# Reading a nanobody interface on a MerR-type domain

The surface this nanobody covers mixes acidic side chains with hydrophobic patches, spread over helices and the loops beside them. It belongs to a MerR-type helix-turn-helix transcription regulator domain from Desulfonema limicola. Every complex described here is a computer model, and every binding outcome is a prediction drawn from it, not a measurement.

Target sequence: MKKNDYGIGEVTHLTGVTIKQLRYWEEKNLIPKPERIVCGERAYRRYDEELLKLISTMKKLIDEGMTVSGASKKAQEIITDEEIKNMEVKNDA

Starting nanobody: QVQLQESGGGLVQAGGSLRLSCAASGSVTESNPMGWYRQAPGKQREFVAISHLGINVEAGSVKGRFTISRDNAKNTVYLQMNSLEPEDTAVYYCNVRKGGKNYWGQGTQVTVSA

Folding the sequences together gives this model.
């Protein structure tokens, strides 16, 4: 069973993006805001696979030399293009 | 976990217009692709349009006639269908991808008469 829901600490471990960077990217609308779940008195960020893939793609592009803003736009394009290709694949009987 | 409610289908004459709506449960964000597919009798389900990460794309076969839009505050996607042709007759399905899974609406029938 695939895991499809991650906390901010798991995202930092998986991607190498720091907590400070993730909060900054969210604040500047460079990534969509993650879902928040309330547990007791605190709200926790929950990242799904789709958001994790965006974050990982951004990190790769930044490591390759892109600005954060450029990486955000390019990552969104790359991921959306992949989704369109996956959705346009015809399944014949 | 995700529920989709579609509306707006019906019977229309060729050249007419319809607007489809699909509201998703509150757990969906713009990181989750939402879109429209259709299935005509005897055919496989085919892609119509997608809205994802602020990018809207319509399939080539309907580009210029159909327009997808999305209201993230309402978790709702719309499909404005203009210049309808009999070949557009199909059941139209809303889709969202979340957590690696595809969620589908029940479908809404669009019938275009000559």
């Amino acid at each position: 069973m695939k895991k499809n829901d991650y906390g901010i600490g798991e995202v930092t471990h998986l991607t190498g993006v720091t907590i400070k960077q993730l909060r900054y990217w969210e604040e500047k609308n460079l990534i969509p805001k993650p879902e928040r779940i309330v547990c007791g008195e605190r709200a926790y960020r929950r990242y799904d696979e789709e958001l994790l893939k965006l974050i990982s793609t951004m990190k790769k592009l930044i490591d390759e030399g892109m600005t954060v803003s450029g990486a955000s736009k390019k990552a969104q394009e790359i991921i959306t293009d992949e989704e369109i290709k996956n959705m346009e694949v015809k399944n014949d009987a | 976990q995700v529920q989709l409610q579609e509306s707006g289908g019906g019977l229309v004459q060729a050249g007419g217009s319809l607007r489809l709506s699909c509201a998703a449960s509150g757990s969906v964000t713009e990181s989750n692709p939402m879109g429209w597919y259709r299935q005509a009798p005897g055919k496989q389900r085919e892609f119509v349009a997608i809205s994802h990460l602020g990018i809207n794309v319509e399939a080539g076969s309907v580009k210029g006639r159909f327009t997808i839009s999305r209201d993230n505050a309402k978790n709702t996607v719309y499909l404005q269908m203009n210049s309808l042709e009999p070949e557009d007759t199909a059941v139209y399905y809303c889709n969202v991808r979340k957590g690696g899974k595809n969620y589908w609406g029940q479908g809404t029938q669009v019938t275009v008469s000559a």

Numbering runs sequentially along each chain, without an antibody numbering scheme. At the start, the binder's CDR1 lies against target P32, L51 and the acidic cluster around D48 and E50. CDR2 and nearby framework residues follow the target's helical stretch from Q76 to E88, while CDR3 reaches D48, E50 and E83. Edits always refer to the binder, and each mutant is built on, and compared with, the best design so far.

## CDR3 and the acidic patch

R97N+G100S, both in CDR3, is predicted to weaken binding. Binder R97 forms a salt bridge with target E83, whereas the short, neutral asparagine hardly reaches it. S100 keeps the backbone hydrogen bond to target E50 and adds a hydrogen bond to E49. The lost charge pair plausibly outweighs that gain, though the edits are not tested separately.

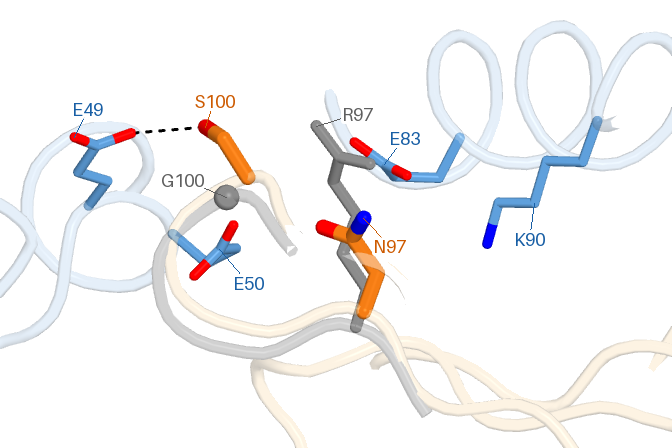
R97N+G100S near target E49, E50 and E83, with old side chains in gray, new ones in orange and target residues in blue. Each close-up shows one of several predicted models, with close polar atoms joined by dashes; the text counts only contacts that most of the models share.

I55F+G99N leaves predicted binding about the same. In CDR2, F55 adds target Q76 to the isoleucine's contacts with E77 and T80. In CDR3, N99 keeps the backbone bond to E50 and hydrogen-bonds to the target backbone at N4 and E49. The extra contacts bring no net benefit, and the starting design stays.

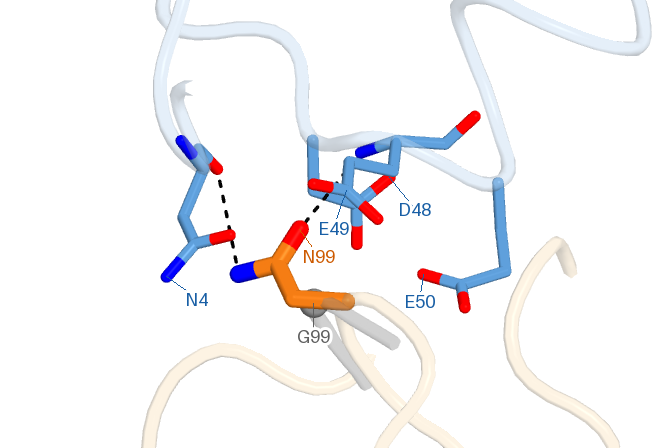
G99N beside target N4, D48, E49 and E50.

With K98H, the nanobody is far less likely to bind, by the model. Lysine at this CDR3 position forms a salt bridge with target D48, and the histidine mutant cannot be placed reliably on the target. Histidine is shorter and mostly uncharged at neutral pH, which suggests that this spot needs a positive charge with some reach.

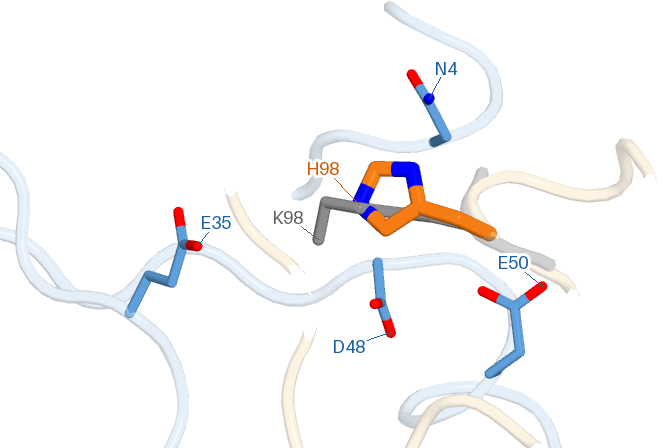
K98H with target N4, E35, D48 and E50.

R97K+G99N is predicted to bind more tightly. K97 preserves the salt bridge to target E83 and also rests against that residue, while N99 again bonds to the backbone of N4 and E49. Lysine's flexible chain and asparagine's amide both seem suited to this polar surface, but neither is tested alone. This pair is carried forward as the best design so far.

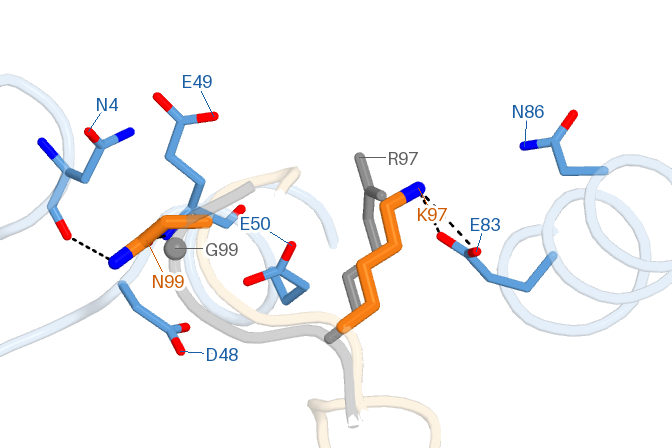
R97K+G99N with target N4, D48, E49, E50 and E83.

## Along the target helix

I50P+N99D comes out far behind in the prediction. Binder I50, in CDR2, lies against the hydrophobic target residues I84 and M87, and N99 sits at the acidic cluster. The mutant has no dependable modelled pose. Either edit could be responsible: proline may distort the nanobody's strand, and aspartate brings negative charge close to target E49 and E50.

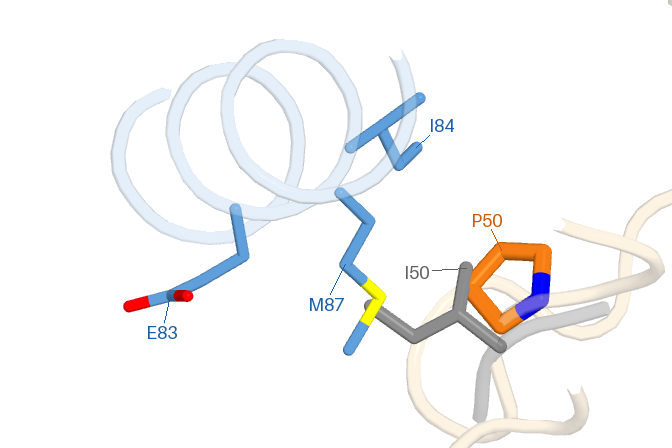
I50P laid onto the earlier design's pose, beside target E83, I84 and M87.

H52F, in CDR2, is predicted to weaken binding greatly. The histidine touches target I79 and hydrogen-bonds to T80. Phenylalanine lies against I79, T80 and E83 with no hydrogen bond, and the contacts of binder S31 with target E50 and binder F47 with target M87 disappear. In this pose, a nonpolar ring beside a hydroxyl and a carboxylate looks like a poor exchange.

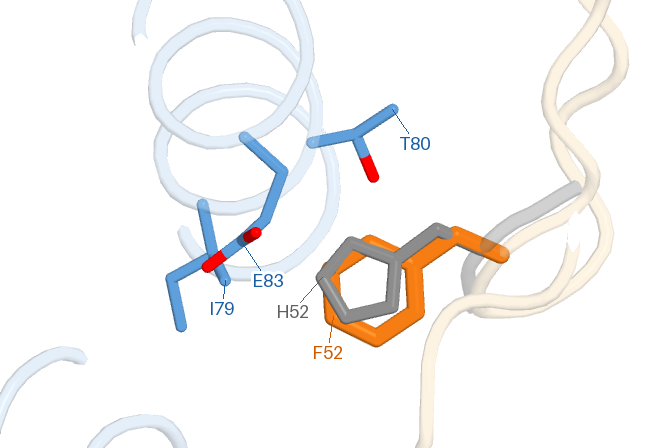
H52F next to target I79, T80 and E83.

The model rates V57I+N95Q as less likely to bind. CDR2 position 57 touches target I84 with either side chain, and the longer Q95 in CDR3 settles against M87, which asparagine only grazes. These contacts do not explain the decline.

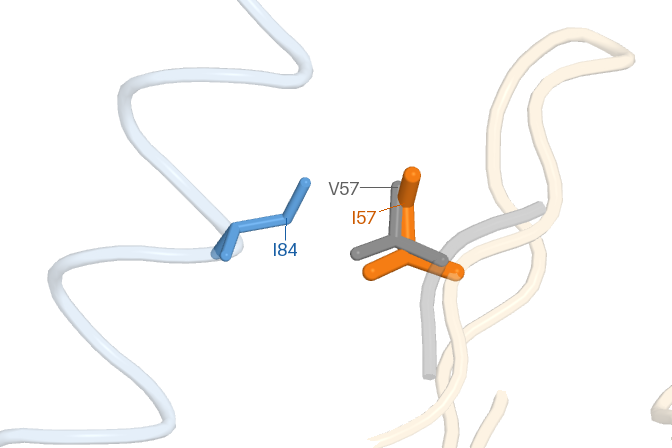
V57I against target I84.

P33F+N102H is predicted to bind more weakly. In CDR1, F33 extends the proline's contact with target E83 to E50 and I79. CDR3 position 102 stays marginal, brushing E83 instead of target K90. An aromatic ring between acidic side chains may be unwelcome, and losing proline may loosen the loop, but the histidine could also contribute.

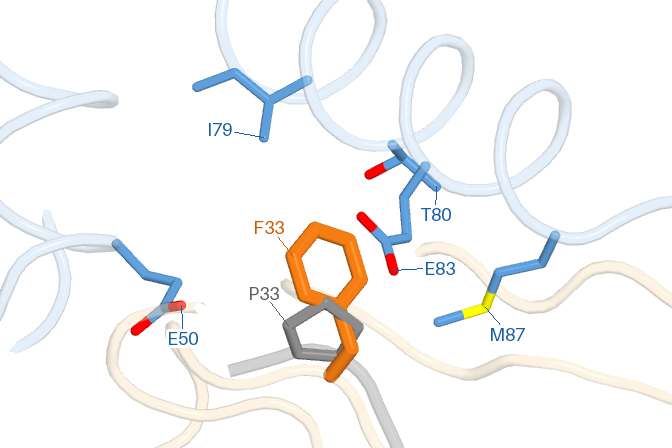
P33F among target E50, I79, T80, E83 and M87.

I55L comes out behind in the prediction. Leucine keeps this CDR2 position on target E77 and T80 and adds Q76, as phenylalanine does. Nothing in those contacts accounts for the loss, a reminder that touching more of the target need not mean fitting it better.

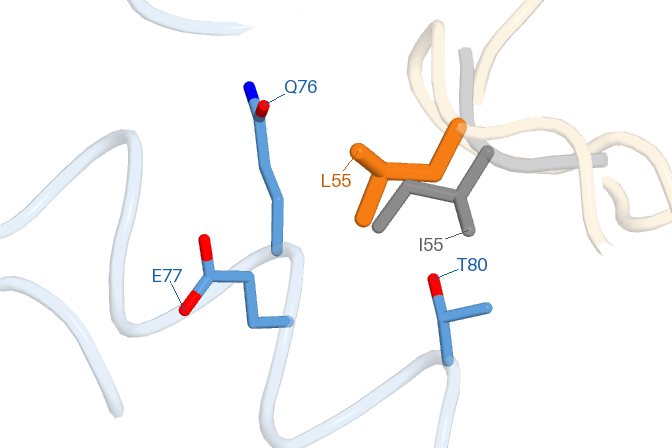
I55L alongside target Q76, E77 and T80.

## The CDR1 edge and its neighbors

For T29I+K98L, the prediction is much weaker binding. CDR1 position 29 only skims the target around K33, before and after. L98, however, gives up the salt bridge to target D48 and scarcely meets D48 or E50. Together with K98H, this points to the missing positive charge as the likely cause.

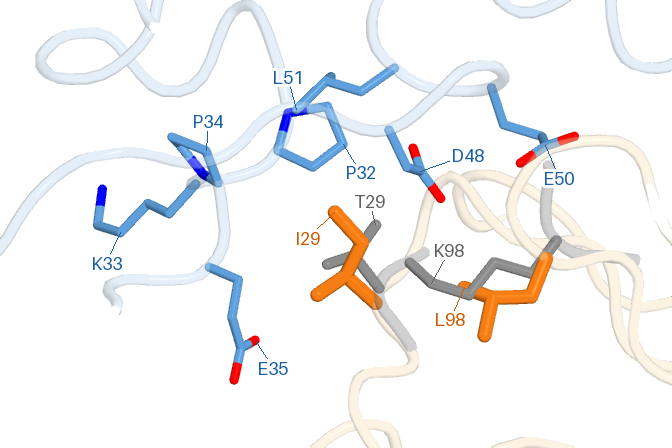
T29I+K98L near target P32, K33, P34, D48, E50 and L51.

T29V+I55V is far less likely to bind, by the model. Binder T29 makes only glancing contact with target P32 and K33, while I55 rests on E77 and T80. The double mutant yields no trustworthy pose, and the original contacts do not explain why such modest changes cost so much.

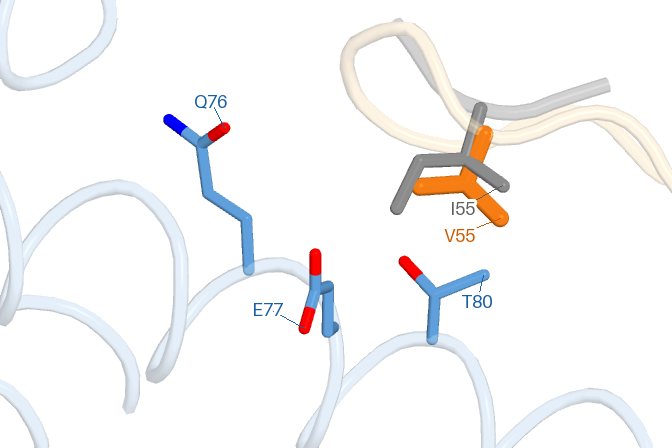
I55V laid onto the earlier design's pose, with target Q76, E77 and T80.

## CDR2 between the target's loop and helices

L53F is predicted to strengthen binding. Leucine at this CDR2 position touches target P32, Q76 and I79, and phenylalanine keeps all of them while reaching target L54. The larger ring probably fills this mostly hydrophobic spot more completely. As a lone edit it earns the credit, and it joins K97 and N99 in the best design so far.

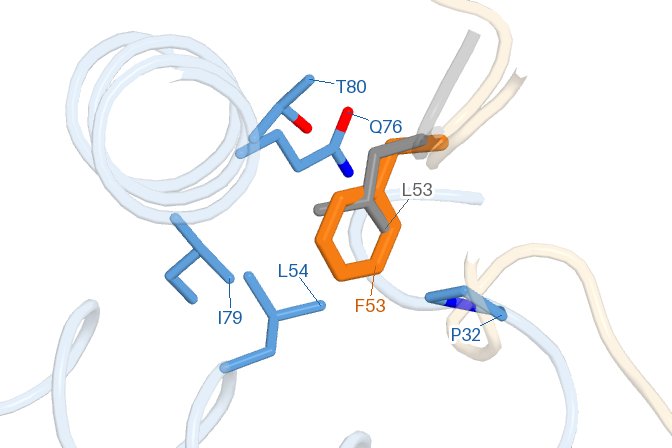
L53F among target P32, L54, Q76, I79 and T80.

T29P+H52F falls far behind in the prediction. P29 has no consistent contact with the target, and F52 again lies on I79, T80 and E83 without the histidine's bond to T80. The binder framework gains contacts with target I84 and M87, but binder S31 and N32 lose their hold on E50. The result echoes H52F alone, although the proline may add its own cost.

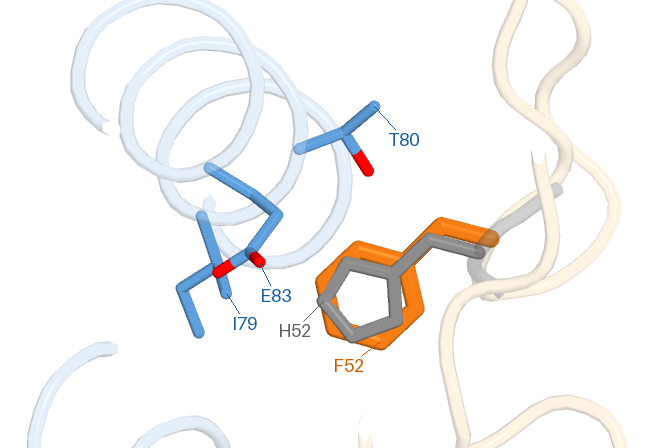
H52F with target I79, T80 and E83.

H52F+G54Q is predicted to bind more tightly. This time F52 sits on target L54, Q76 and I79, away from T80 and E83. Where glycine has no steady contact, binder Q54 hydrogen-bonds to the backbone of target N29 and, through side chain and backbone, to Q76. Binder S31 gains a bond to target D48, while binder F47 leaves M87 and E88.

The glutamine may hold CDR2 in a position that gives the ring more hydrophobic surroundings, which would explain why H52F fares so differently without it. G54Q is never tried alone, so the gain belongs to the pair, and both edits enter the best design so far.

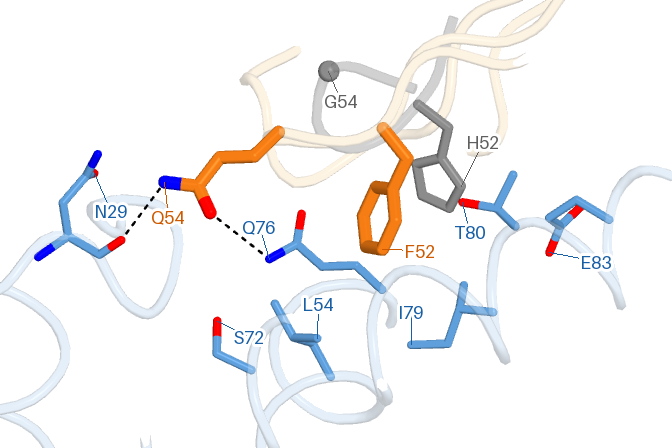
H52F+G54Q with target N29, L54, Q76, I79, T80 and E83.

## Polar contacts at D48 and Q76

S31G+Q54Y is predicted to weaken binding. In CDR1, glycine loses the serine's hydrogen bond to target D48 and its close fit against P32 and L51. Y54 retains the backbone bond to target Q76 but lacks the glutamine's side-chain bonds to Q76 and N29. Each edit strips away polar contacts, so either may contribute.

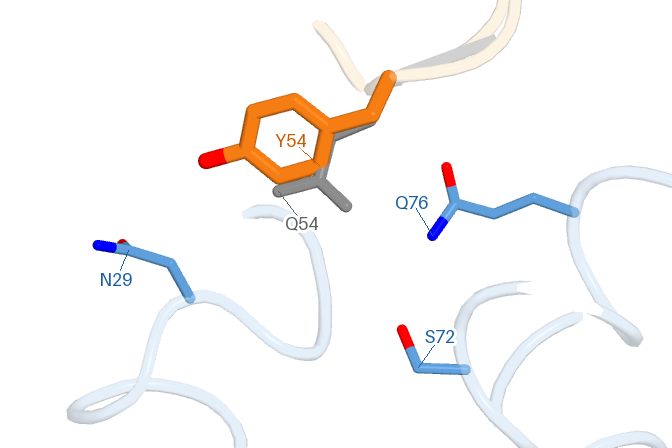
Q54Y beside target N29, S72 and Q76.

S31A+I55L comes out about level in the prediction and is not kept. A31 still rests on target P32 and L51 but cannot bond to D48. L55 adds contact with E77 and a backbone bond to Q76, while binder Q54 loses its side-chain bond to Q76. Either the serine's bond is dispensable or the changes offset each other.

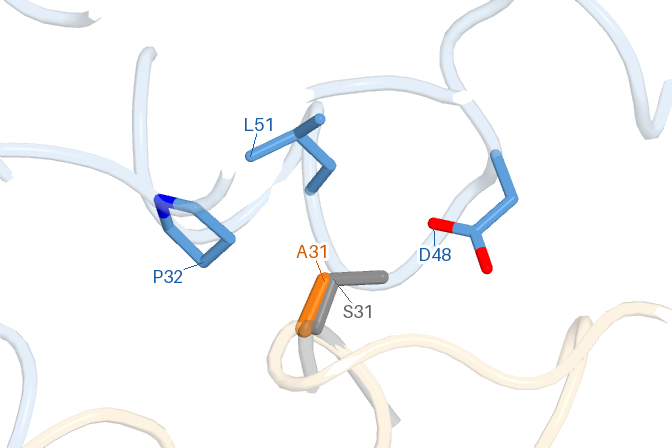
S31A near target P32, D48 and L51.

## Binder position 52 and its surroundings

F52L is predicted to bind far more weakly. Leucine leaves target L54 and Q76 for T80 and E83, keeping I79, the same arrangement seen in the H52F mutants that lack Q54. Binder F53 moves off target N29 and L30 toward L54 and I79, and binder S31 loses its bond to D48. The aromatic ring seems to help hold the whole loop in place.

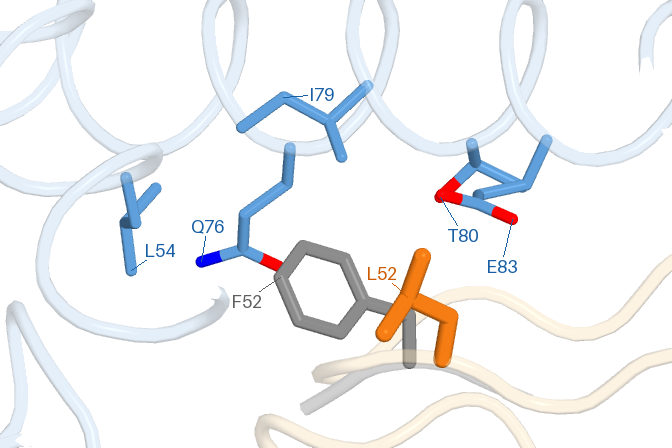
F52L with target L54, Q76, I79, T80 and E83.

By the model, F52K+N99F is much less likely to bind. K52 leaves the hydrophobic spot to form salt bridges with target E50 and E83, and F99 touches N4 but loses the hydrogen bonds to N4, E49 and E50. The pose shifts, and binder S31 and N32 let go of D48. The new salt bridges apparently cannot make up for what the two edits disrupt.

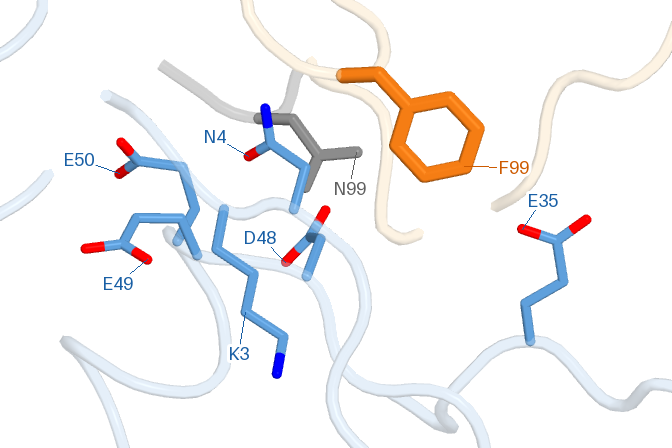
N99F near target N4, D48, E49 and E50.

F52W+I55L comes out behind in the prediction. Tryptophan occupies the same spot on target L54, Q76 and I79, and L55 again adds E77 and a backbone bond to Q76. Binder Q54 loses its side-chain bond to Q76, and binder P33 loses contact with E83. The bulkier ring may nudge its neighbors, but I55L also trails on its own in an earlier design, so the cause is uncertain.

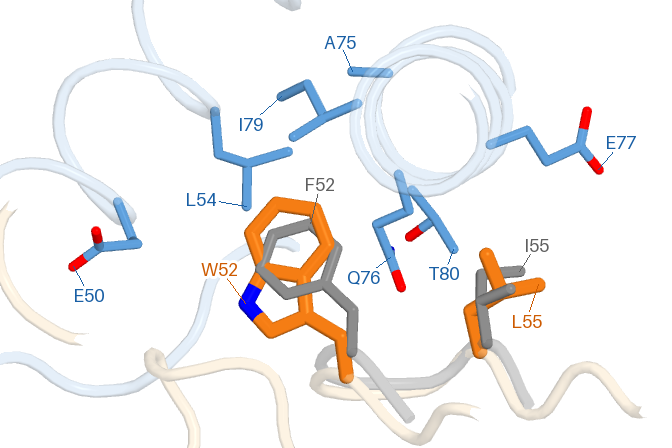
F52W+I55L with target L54, Q76, E77, I79 and T80.

## What this target wants

The best design overall carries H52F+L53F+G54Q+R97K+G99N. It is predicted to bind far more tightly than the starting nanobody, and its interface is modelled with confidence.

Final nanobody: QVQLQESGGGLVQAGGSLRLSCAASGSVTESNPMGWYRQAPGKQREFVAISFFQINVEAGSVKGRFTISRDNAKNTVYLQMNSLEPEDTAVYYCNVKKNGKNYWGQGTQVTVSA

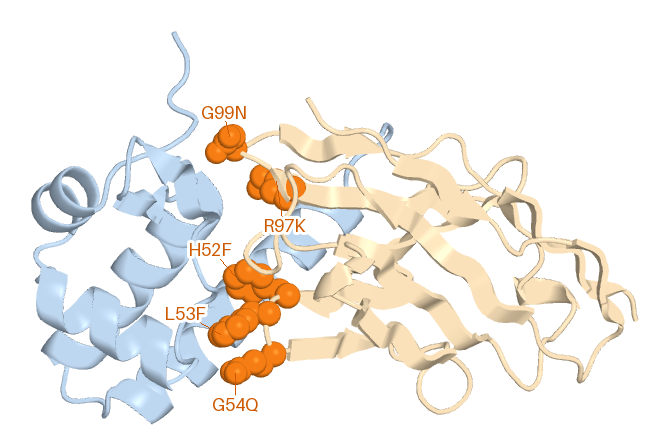
The final complex, with the target in pale blue, the binder in pale orange and side chains that differ from the start as orange spheres.

At the target's acidic patch, the predictions favor positive and polar side chains in CDR3: lysine at 98 for D48, lysine at 97 for E83, and asparagine at 99 for the backbone of N4 and E49. In CDR1, binder S31 and N32 add hydrogen bonds to the same patch, though alanine at 31 is tolerated alongside I55L.

In CDR2, they favor phenylalanines at 52 and 53, covering target L54, I79 and the loop around P32, together with glutamine at 54 bonding to N29 and Q76. Positions 52 and 54 are best treated as a unit. Binder I50, I55 and V57 supply aliphatic contacts along the target helix, with framework Y37 and W104 on M87.

The models argue against removing the positive charge at 97 or 98, placing F52 without Q54, and swapping that ring for leucine or lysine. Mutants with aspartate or phenylalanine at 99, or with new prolines, also fare badly, though always alongside another edit. Extra contacts alone are a poor guide: this surface appears to reward charges that meet their partners and rings that sit on its hydrophobic residues.